Nanobody variants against ferrous iron transport protein A

The target is ferrous iron transport protein A from Actinomycetes.

Target sequence: MQSPLDLLASLPLNTRVVVRRRLDDGFTDSLGDLIARDGTSCTVRTRRGDDVVLLSDVAAAKTVPPPPPRRAPRRGTA

Starting nanobody, numbered sequentially along the chain: EVQVVESGGGLVQPGGSLRLSCAASGFTSDLVFKDFGWYRQAPGNQHERVAIIDEDGNTVYPDSVKGRFTISRDNAKNTGYLQMNSLKSEDTAVYYCATHVFSTGGNTYDYWGQGTQVTVSS

In silico complex, binder last:
């Protein structure tokens, strides 16, 4: 299994990810597009804004698959 | 619907040990993270989080239980555990298991058990 840091370093930019950071009393998660990274941090563009995540704080990271397509009839609904 | 059931509470002497179990069912495939948490509430006090564990085994403890309590999980059984060692009278409380889940859509949900009593008394 690839470590979270190896995953974040290898993914193409703009991949949808969730990055979990360790806090003193829990975890916090950033969901969005991986838009930047360097040797100490990565940036996740969330709906609420850009989260700059220190790699030293990362406990887990995963790619997030798109939701399944709606099963819709051929009425032109997306 | 996610359901959570605790077991393993009881009466124990100071210095003793007890292991709590938390069986979860009903997780859906759109969940990215599925954490187990243990919480306790003694009469006259607010709820206190005593442990949390993620699917990869990362754990967090407050200082009040660090070194004495150990959270673990069996992902194949969707079951969390709390090993409580060196119990003190101050640990007497109702212990609640919770699951804290994060969906692919970015929503969080918390599901709580009904609680199990732990009493530490001579």

All structures and binding outcomes here are computed predictions, and none comes from an experiment.

Q: What happens when the binder takes D54Q in CDR2 and T104I in CDR3?

A: The design is predicted to bind more weakly, so the starting nanobody remains the incumbent, the best design so far. Originally D54 rests against target F27, while T104 touches target V64 and makes a backbone hydrogen bond to target R16. The variant has no reliable placement on the target, and the effects of the two mutations cannot be separated here.

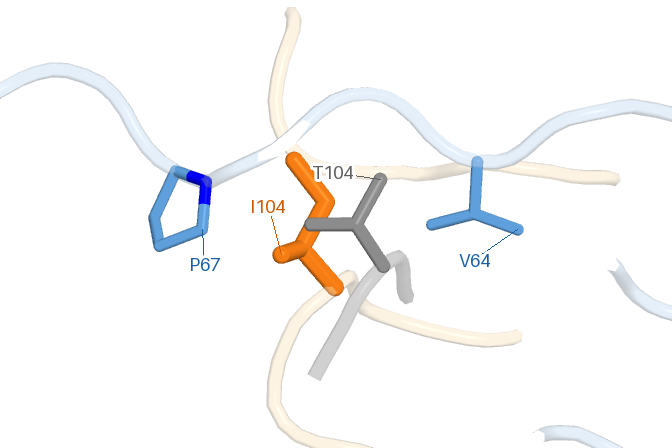
T104I near target V64 and P67, overlaid on the earlier pose, with the old side chain gray, the new one orange and target residues blue. Dashes in these pictures mark polar contacts in a single prediction; the description keeps to bonds found in a majority of the models.

Q: How does F33E, in the binder's CDR1, fare?

A: The calculation disfavors it, and F33 stays. Its ring lies against target V18, R20, D29, A60 and K62, whereas the glutamate variant yields no dependable binding mode. Glutamate probably gives up that broad packing while bringing a negative charge near target D29.

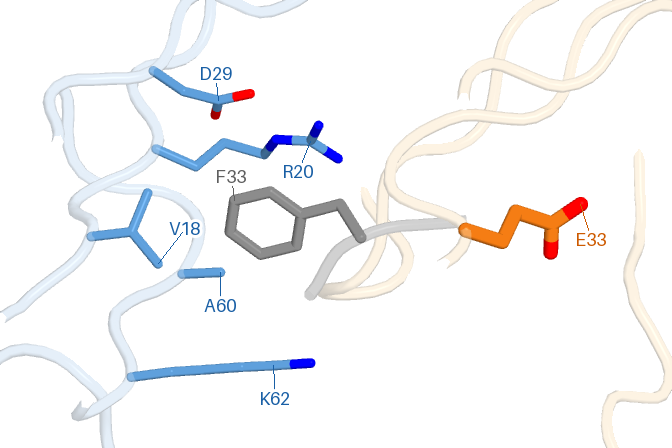
F33E overlaid on the earlier pose, with target V18, R20, D29, A60 and K62.

Q: What about valine in both CDR1 and CDR2, through F33V and D54V?

A: The pair is predicted to destabilize the complex and is dropped. The new contacts are uncertain. Valine is hydrophobic but may be too short to cover the patch under F33, and it also removes the charge of D54, which sits by target F27. Either mutation could be responsible.

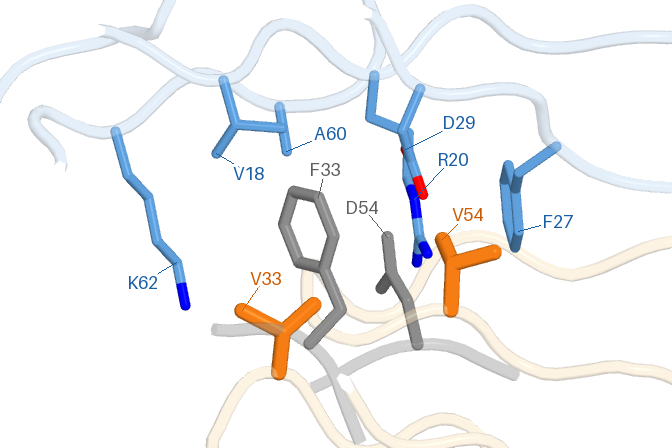
F33V and D54V overlaid on the earlier pose, with target V18, R20, F27, D29, A60 and K62.

Q: What follows from D35E in CDR1 together with N58F in CDR2?

A: Weaker binding is predicted, and the incumbent stands. There, D35 forms a salt bridge with target R20, and N58 touches target F27 while hydrogen bonding to target R22 and the backbone of target A59. The variant cannot be placed reliably. A longer acid may misalign the salt bridge, and a phenyl ring cannot replace the amide's hydrogen bonds.

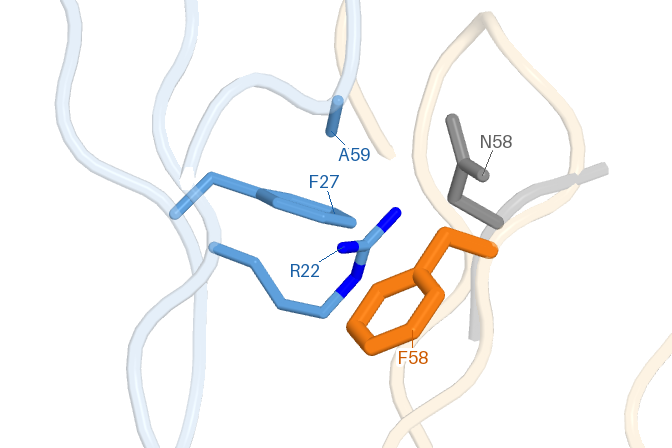
N58F overlaid on the earlier pose, beside target R22, F27 and A59.

Q: How does the binder respond to D35L in CDR1 and G106W in CDR3?

A: This design is disfavored by the calculation and set aside. Leucine cannot keep the salt bridge from D35 to target R20, and tryptophan adds bulk where G106 only grazes target L31. With no trustworthy model of the complex, both remain possible causes.

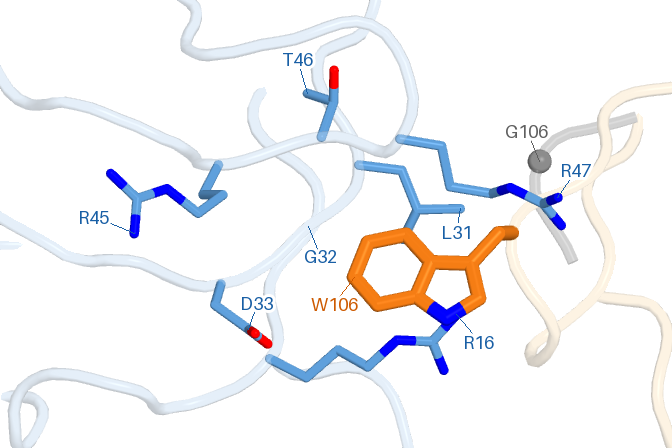
G106W with nearby target residues, including R16, L31 and R47.

Q: What does F102L do on its own in CDR3?

A: It is predicted to bind much more tightly, and this design becomes the incumbent. F102 contacts target V18, D29 and L31, while leucine keeps only D29 and L31. Farther along the loop, the backbone of binder G105 gains a hydrogen bond to target R47, as does binder N107. The smaller side chain plausibly lets CDR3 settle into a better position.

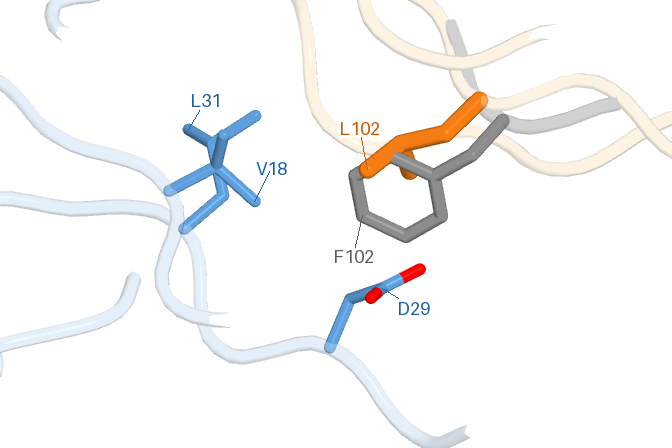
F102L beside target V18, D29 and L31.

Q: With L102 in place, what is the effect of V60I in CDR2?

A: The calculation favors it, and I60 is carried forward. Both side chains lie against target D25, G26 and F27, and elsewhere binder L102 loses its contact with target L31. No new partner explains the gain, though isoleucine's extra carbon may fill the same space more snugly.

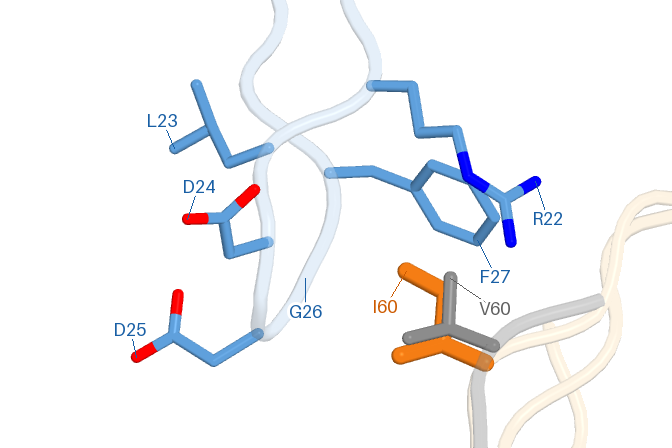
V60I alongside the target stretch from R22 to F27.

Q: How do the neighboring CDR2 mutations N58V and T59W fare?

A: They are predicted to destabilize the complex greatly, and neither is kept. In the incumbent, N58 touches target F27 and the T59 backbone hydrogen bonds to target R22, and both contacts survive. Binder R49 gains packing and a salt bridge with target D25, while binder D54 loses contact with target F27. This suggests a shifted fit but does not clearly explain so large a loss.

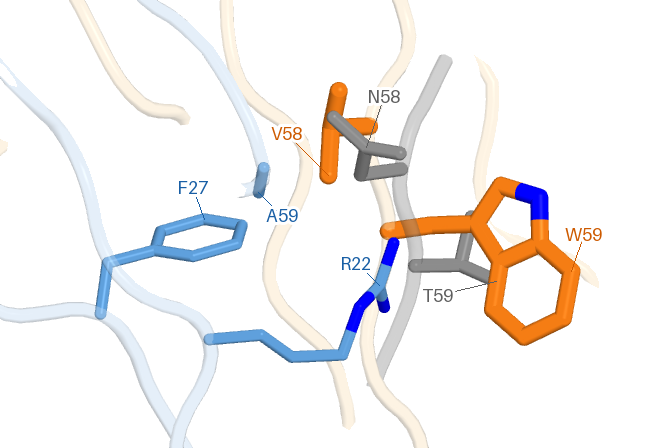
N58V and T59W with target R22, F27 and A59.

Q: What happens with D35I alone in CDR1?

A: Predicted binding is much weaker, so D35 stays. Isoleucine has no charge with which to continue the salt bridge to target R20, and the variant finds no convincing placement. The likely cost is leaving that arginine facing a hydrocarbon in place of an acid.

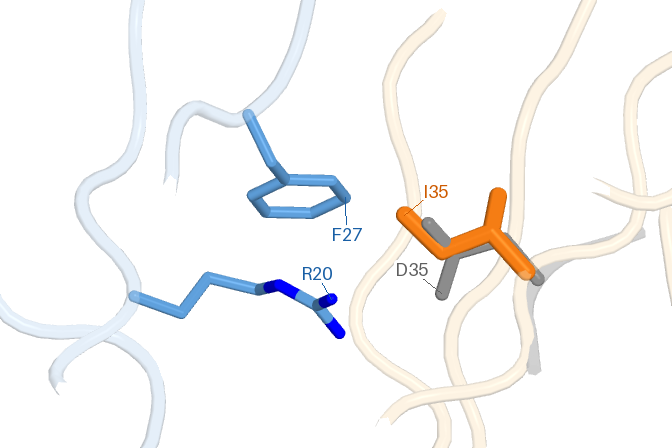
D35I near target R20 and F27.

Q: And D54Q alone in CDR2?

A: It is strongly disfavored by the calculation and discarded. In the current incumbent, D54 forms a salt bridge with target R20 as well as touching target F27. Glutamine's contacts are uncertain, but it is longer and neutral, so it probably deprives the arginine of a charged partner.

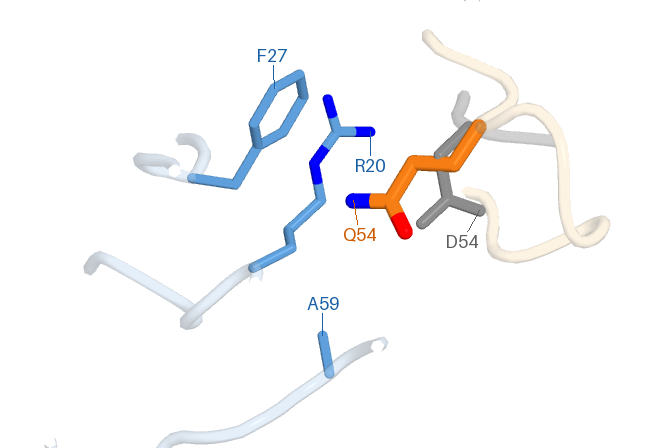
D54Q with target R20, F27 and A59.

Q: What does an aromatic ring in CDR1, introduced by D35F, do?

A: The design is predicted to bind far more weakly, leaving the incumbent unchanged. Rings can stack against arginine, but no reliable arrangement emerges here. Phenylalanine appears to be no substitute for the salt bridge between D35 and target R20.

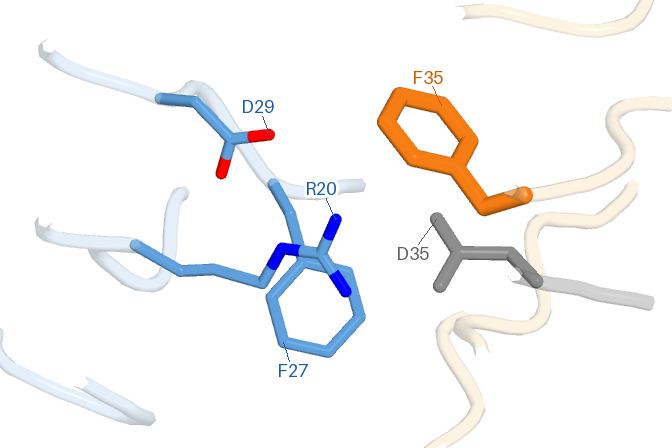
D35F among target R20, F27 and D29.

Q: How does E55T in CDR2 combine with T104Y in CDR3?

A: Predicted binding is about the same, and the incumbent is retained. Threonine loses the salt bridge from E55 to target K62, but binder D56 takes up that partner, perhaps compensating. Y104 repeats what T104 does, touching target V64 and P65 and hydrogen bonding through its backbone to target R16.

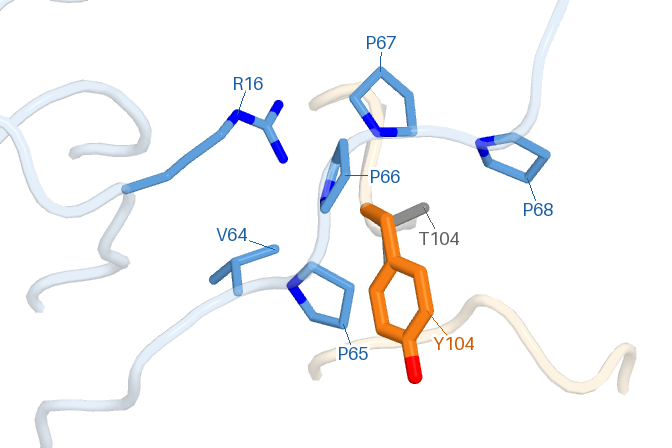
T104Y beside target R16 and the stretch from V64 to P68.

Q: What results from T59I in CDR2 with G106R in CDR3?

A: The complex is predicted to be much less stable, and both mutations are dropped. I59 preserves the backbone hydrogen bond to target R22. Where G106 only brushes target L31 and R47, arginine presses against both and hydrogen bonds to the L31 backbone. It also puts a positive charge close to target R47. Repulsion may outweigh the added contacts, although T59I could contribute.

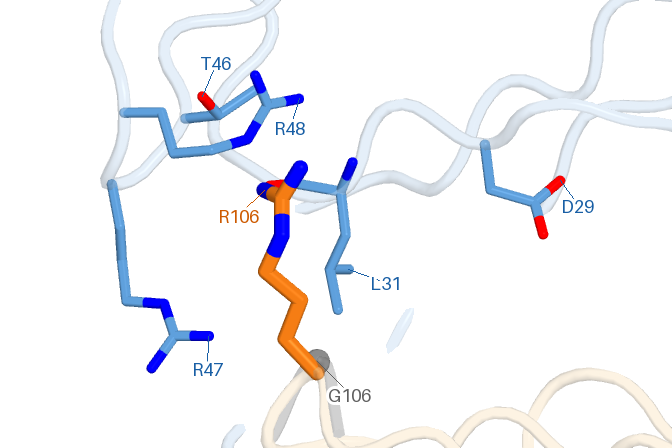
G106R with target D29, L31, T46, R47 and R48.

Q: What is the effect of D35E by itself in CDR1?

A: The calculation strongly disfavors it, and aspartate stays. Glutamate keeps the charge that D35 offers target R20, yet the variant has no dependable binding mode. Taken with the isoleucine and phenylalanine results, this suggests that the position needs both a negative charge and aspartate's short reach.

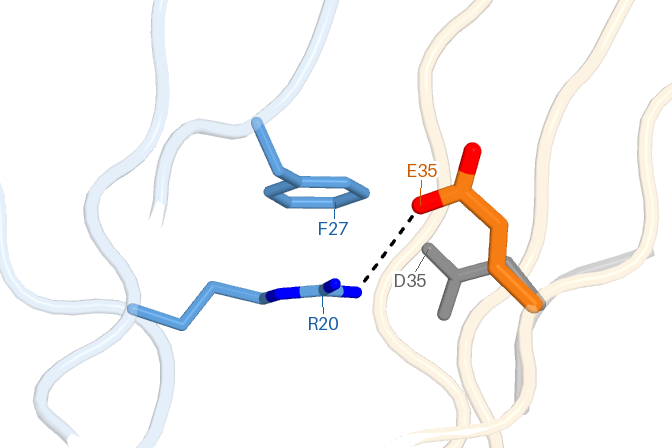
D35E next to target R20 and F27.

Q: How does the design fare with D54N and N58T, both in CDR2?

A: Much weaker binding is predicted, so the incumbent holds. Both original residues touch target F27, and D54 also pairs with target R20. The variant's contacts cannot be assigned reliably. Asparagine keeps roughly the shape of aspartate without its charge, which fits a need for an acid at 54, but N58T may share the cost.

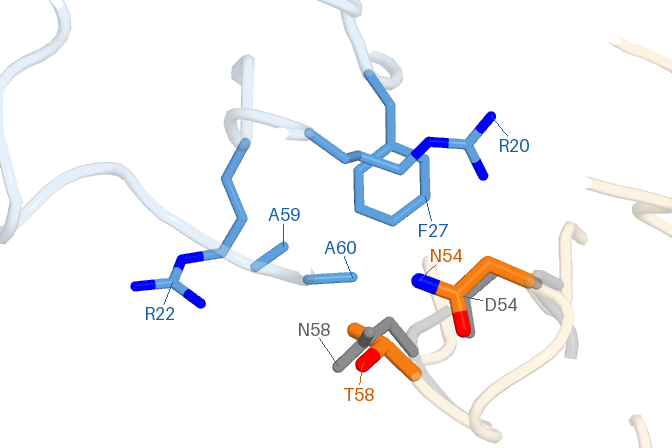
D54N and N58T with target R20, R22, F27, A59 and A60.

Q: What comes of V32L in CDR1 plus V101T in CDR3?

A: The pair is predicted to destabilize the complex and is not adopted. L32 keeps valine's contact with target V64 and its backbone hydrogen bond to target K62, and also reaches target V18 and L31. Neither residue at binder position 101 steadily touches the target. The contacts leave the loss unexplained.

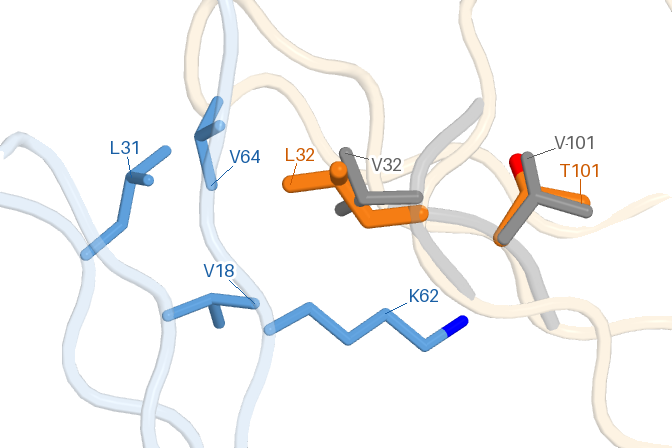
V32L and V101T with target V18, L31, K62 and V64.

Q: What does T104I do alone in CDR3?

A: It leaves predicted binding essentially unchanged, and T104 is kept. Isoleucine retains the backbone hydrogen bond to target R16 and extends the packing from target V64 and P65 to P67 and P68, without evident benefit. This points to D54Q as the cause of the first design's loss, although the incumbent has since changed.

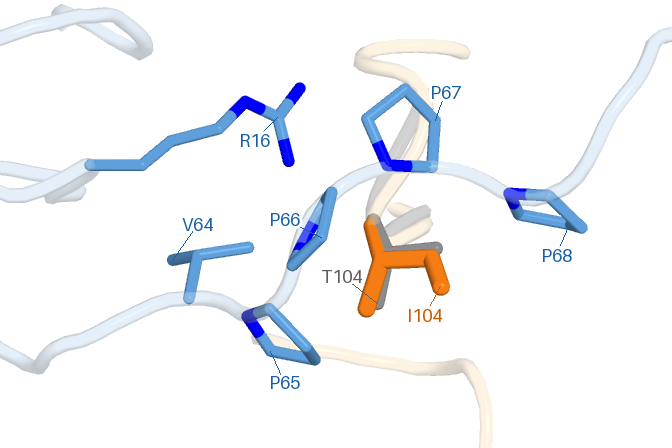
T104I beside target R16 and the stretch from V64 to P68.

Q: What happens with E55D in CDR2 and G106D in CDR3?

A: The design is predicted to bind more tightly and becomes the incumbent. D55 only just reaches target K62, losing the salt bridge made by E55. Unlike glycine, D106 rests against target L31, forms salt bridges with target R47 and R48, and makes a backbone hydrogen bond to that same R47. Binder L102 also regains target L31. The new charge pairing is a plausible source of the gain, but neither mutation is tested alone.

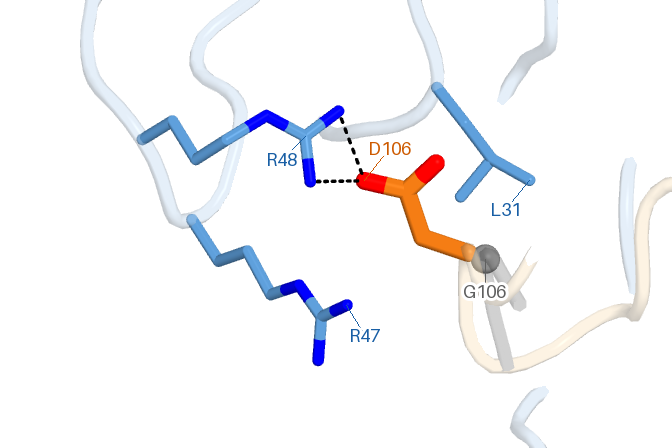
G106D with target L31, R47 and R48.

The best design overall carries E55D, V60I, F102L and G106D. It is predicted to bind much more tightly than the starting nanobody, and its interface is modelled with confidence.

Final sequence: EVQVVESGGGLVQPGGSLRLSCAASGFTSDLVFKDFGWYRQAPGNQHERVAIIDDDGNTIYPDSVKGRFTISRDNAKNTGYLQMNSLKSEDTAVYYCATHVLSTGDNTYDYWGQGTQVTVSS

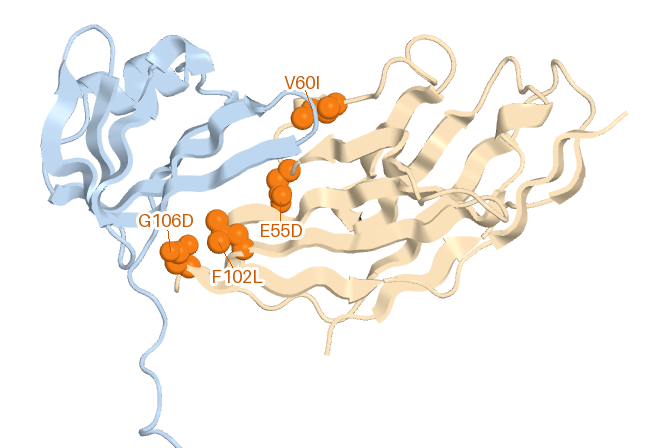
The whole final complex, with the target pale blue, the binder pale orange and the side chains that differ from the start as orange spheres.

Against this target, the predictions favor short acids facing its arginines. Binder D35 and D54 pair with target R20, and every design replacing either is disfavored, even with glutamate at 35. Binder D106 meets target R47 and R48. Its design is favored and the one with arginine there is disfavored, though each carries a second mutation.

They also favor hydrophobic side chains of a suitable size: phenylalanine at binder position 33 for the patch around target V18 and A60, isoleucine at 60 against target D25 to F27, and leucine in preference to phenylalanine at 102. Binder I52 and N58 add packing around target F27, and binder N107 hydrogen bonds to target R47. Binder positions 55 and 104 appear tolerant, while V32, N58, T59 and V101 are safest left alone, on the evidence of paired mutations only.

The calculations argue against removing or lengthening the acids at target R20, giving up the ring at binder position 33, placing a positive charge beside target R47, or assuming that extra contacts alone improve a design.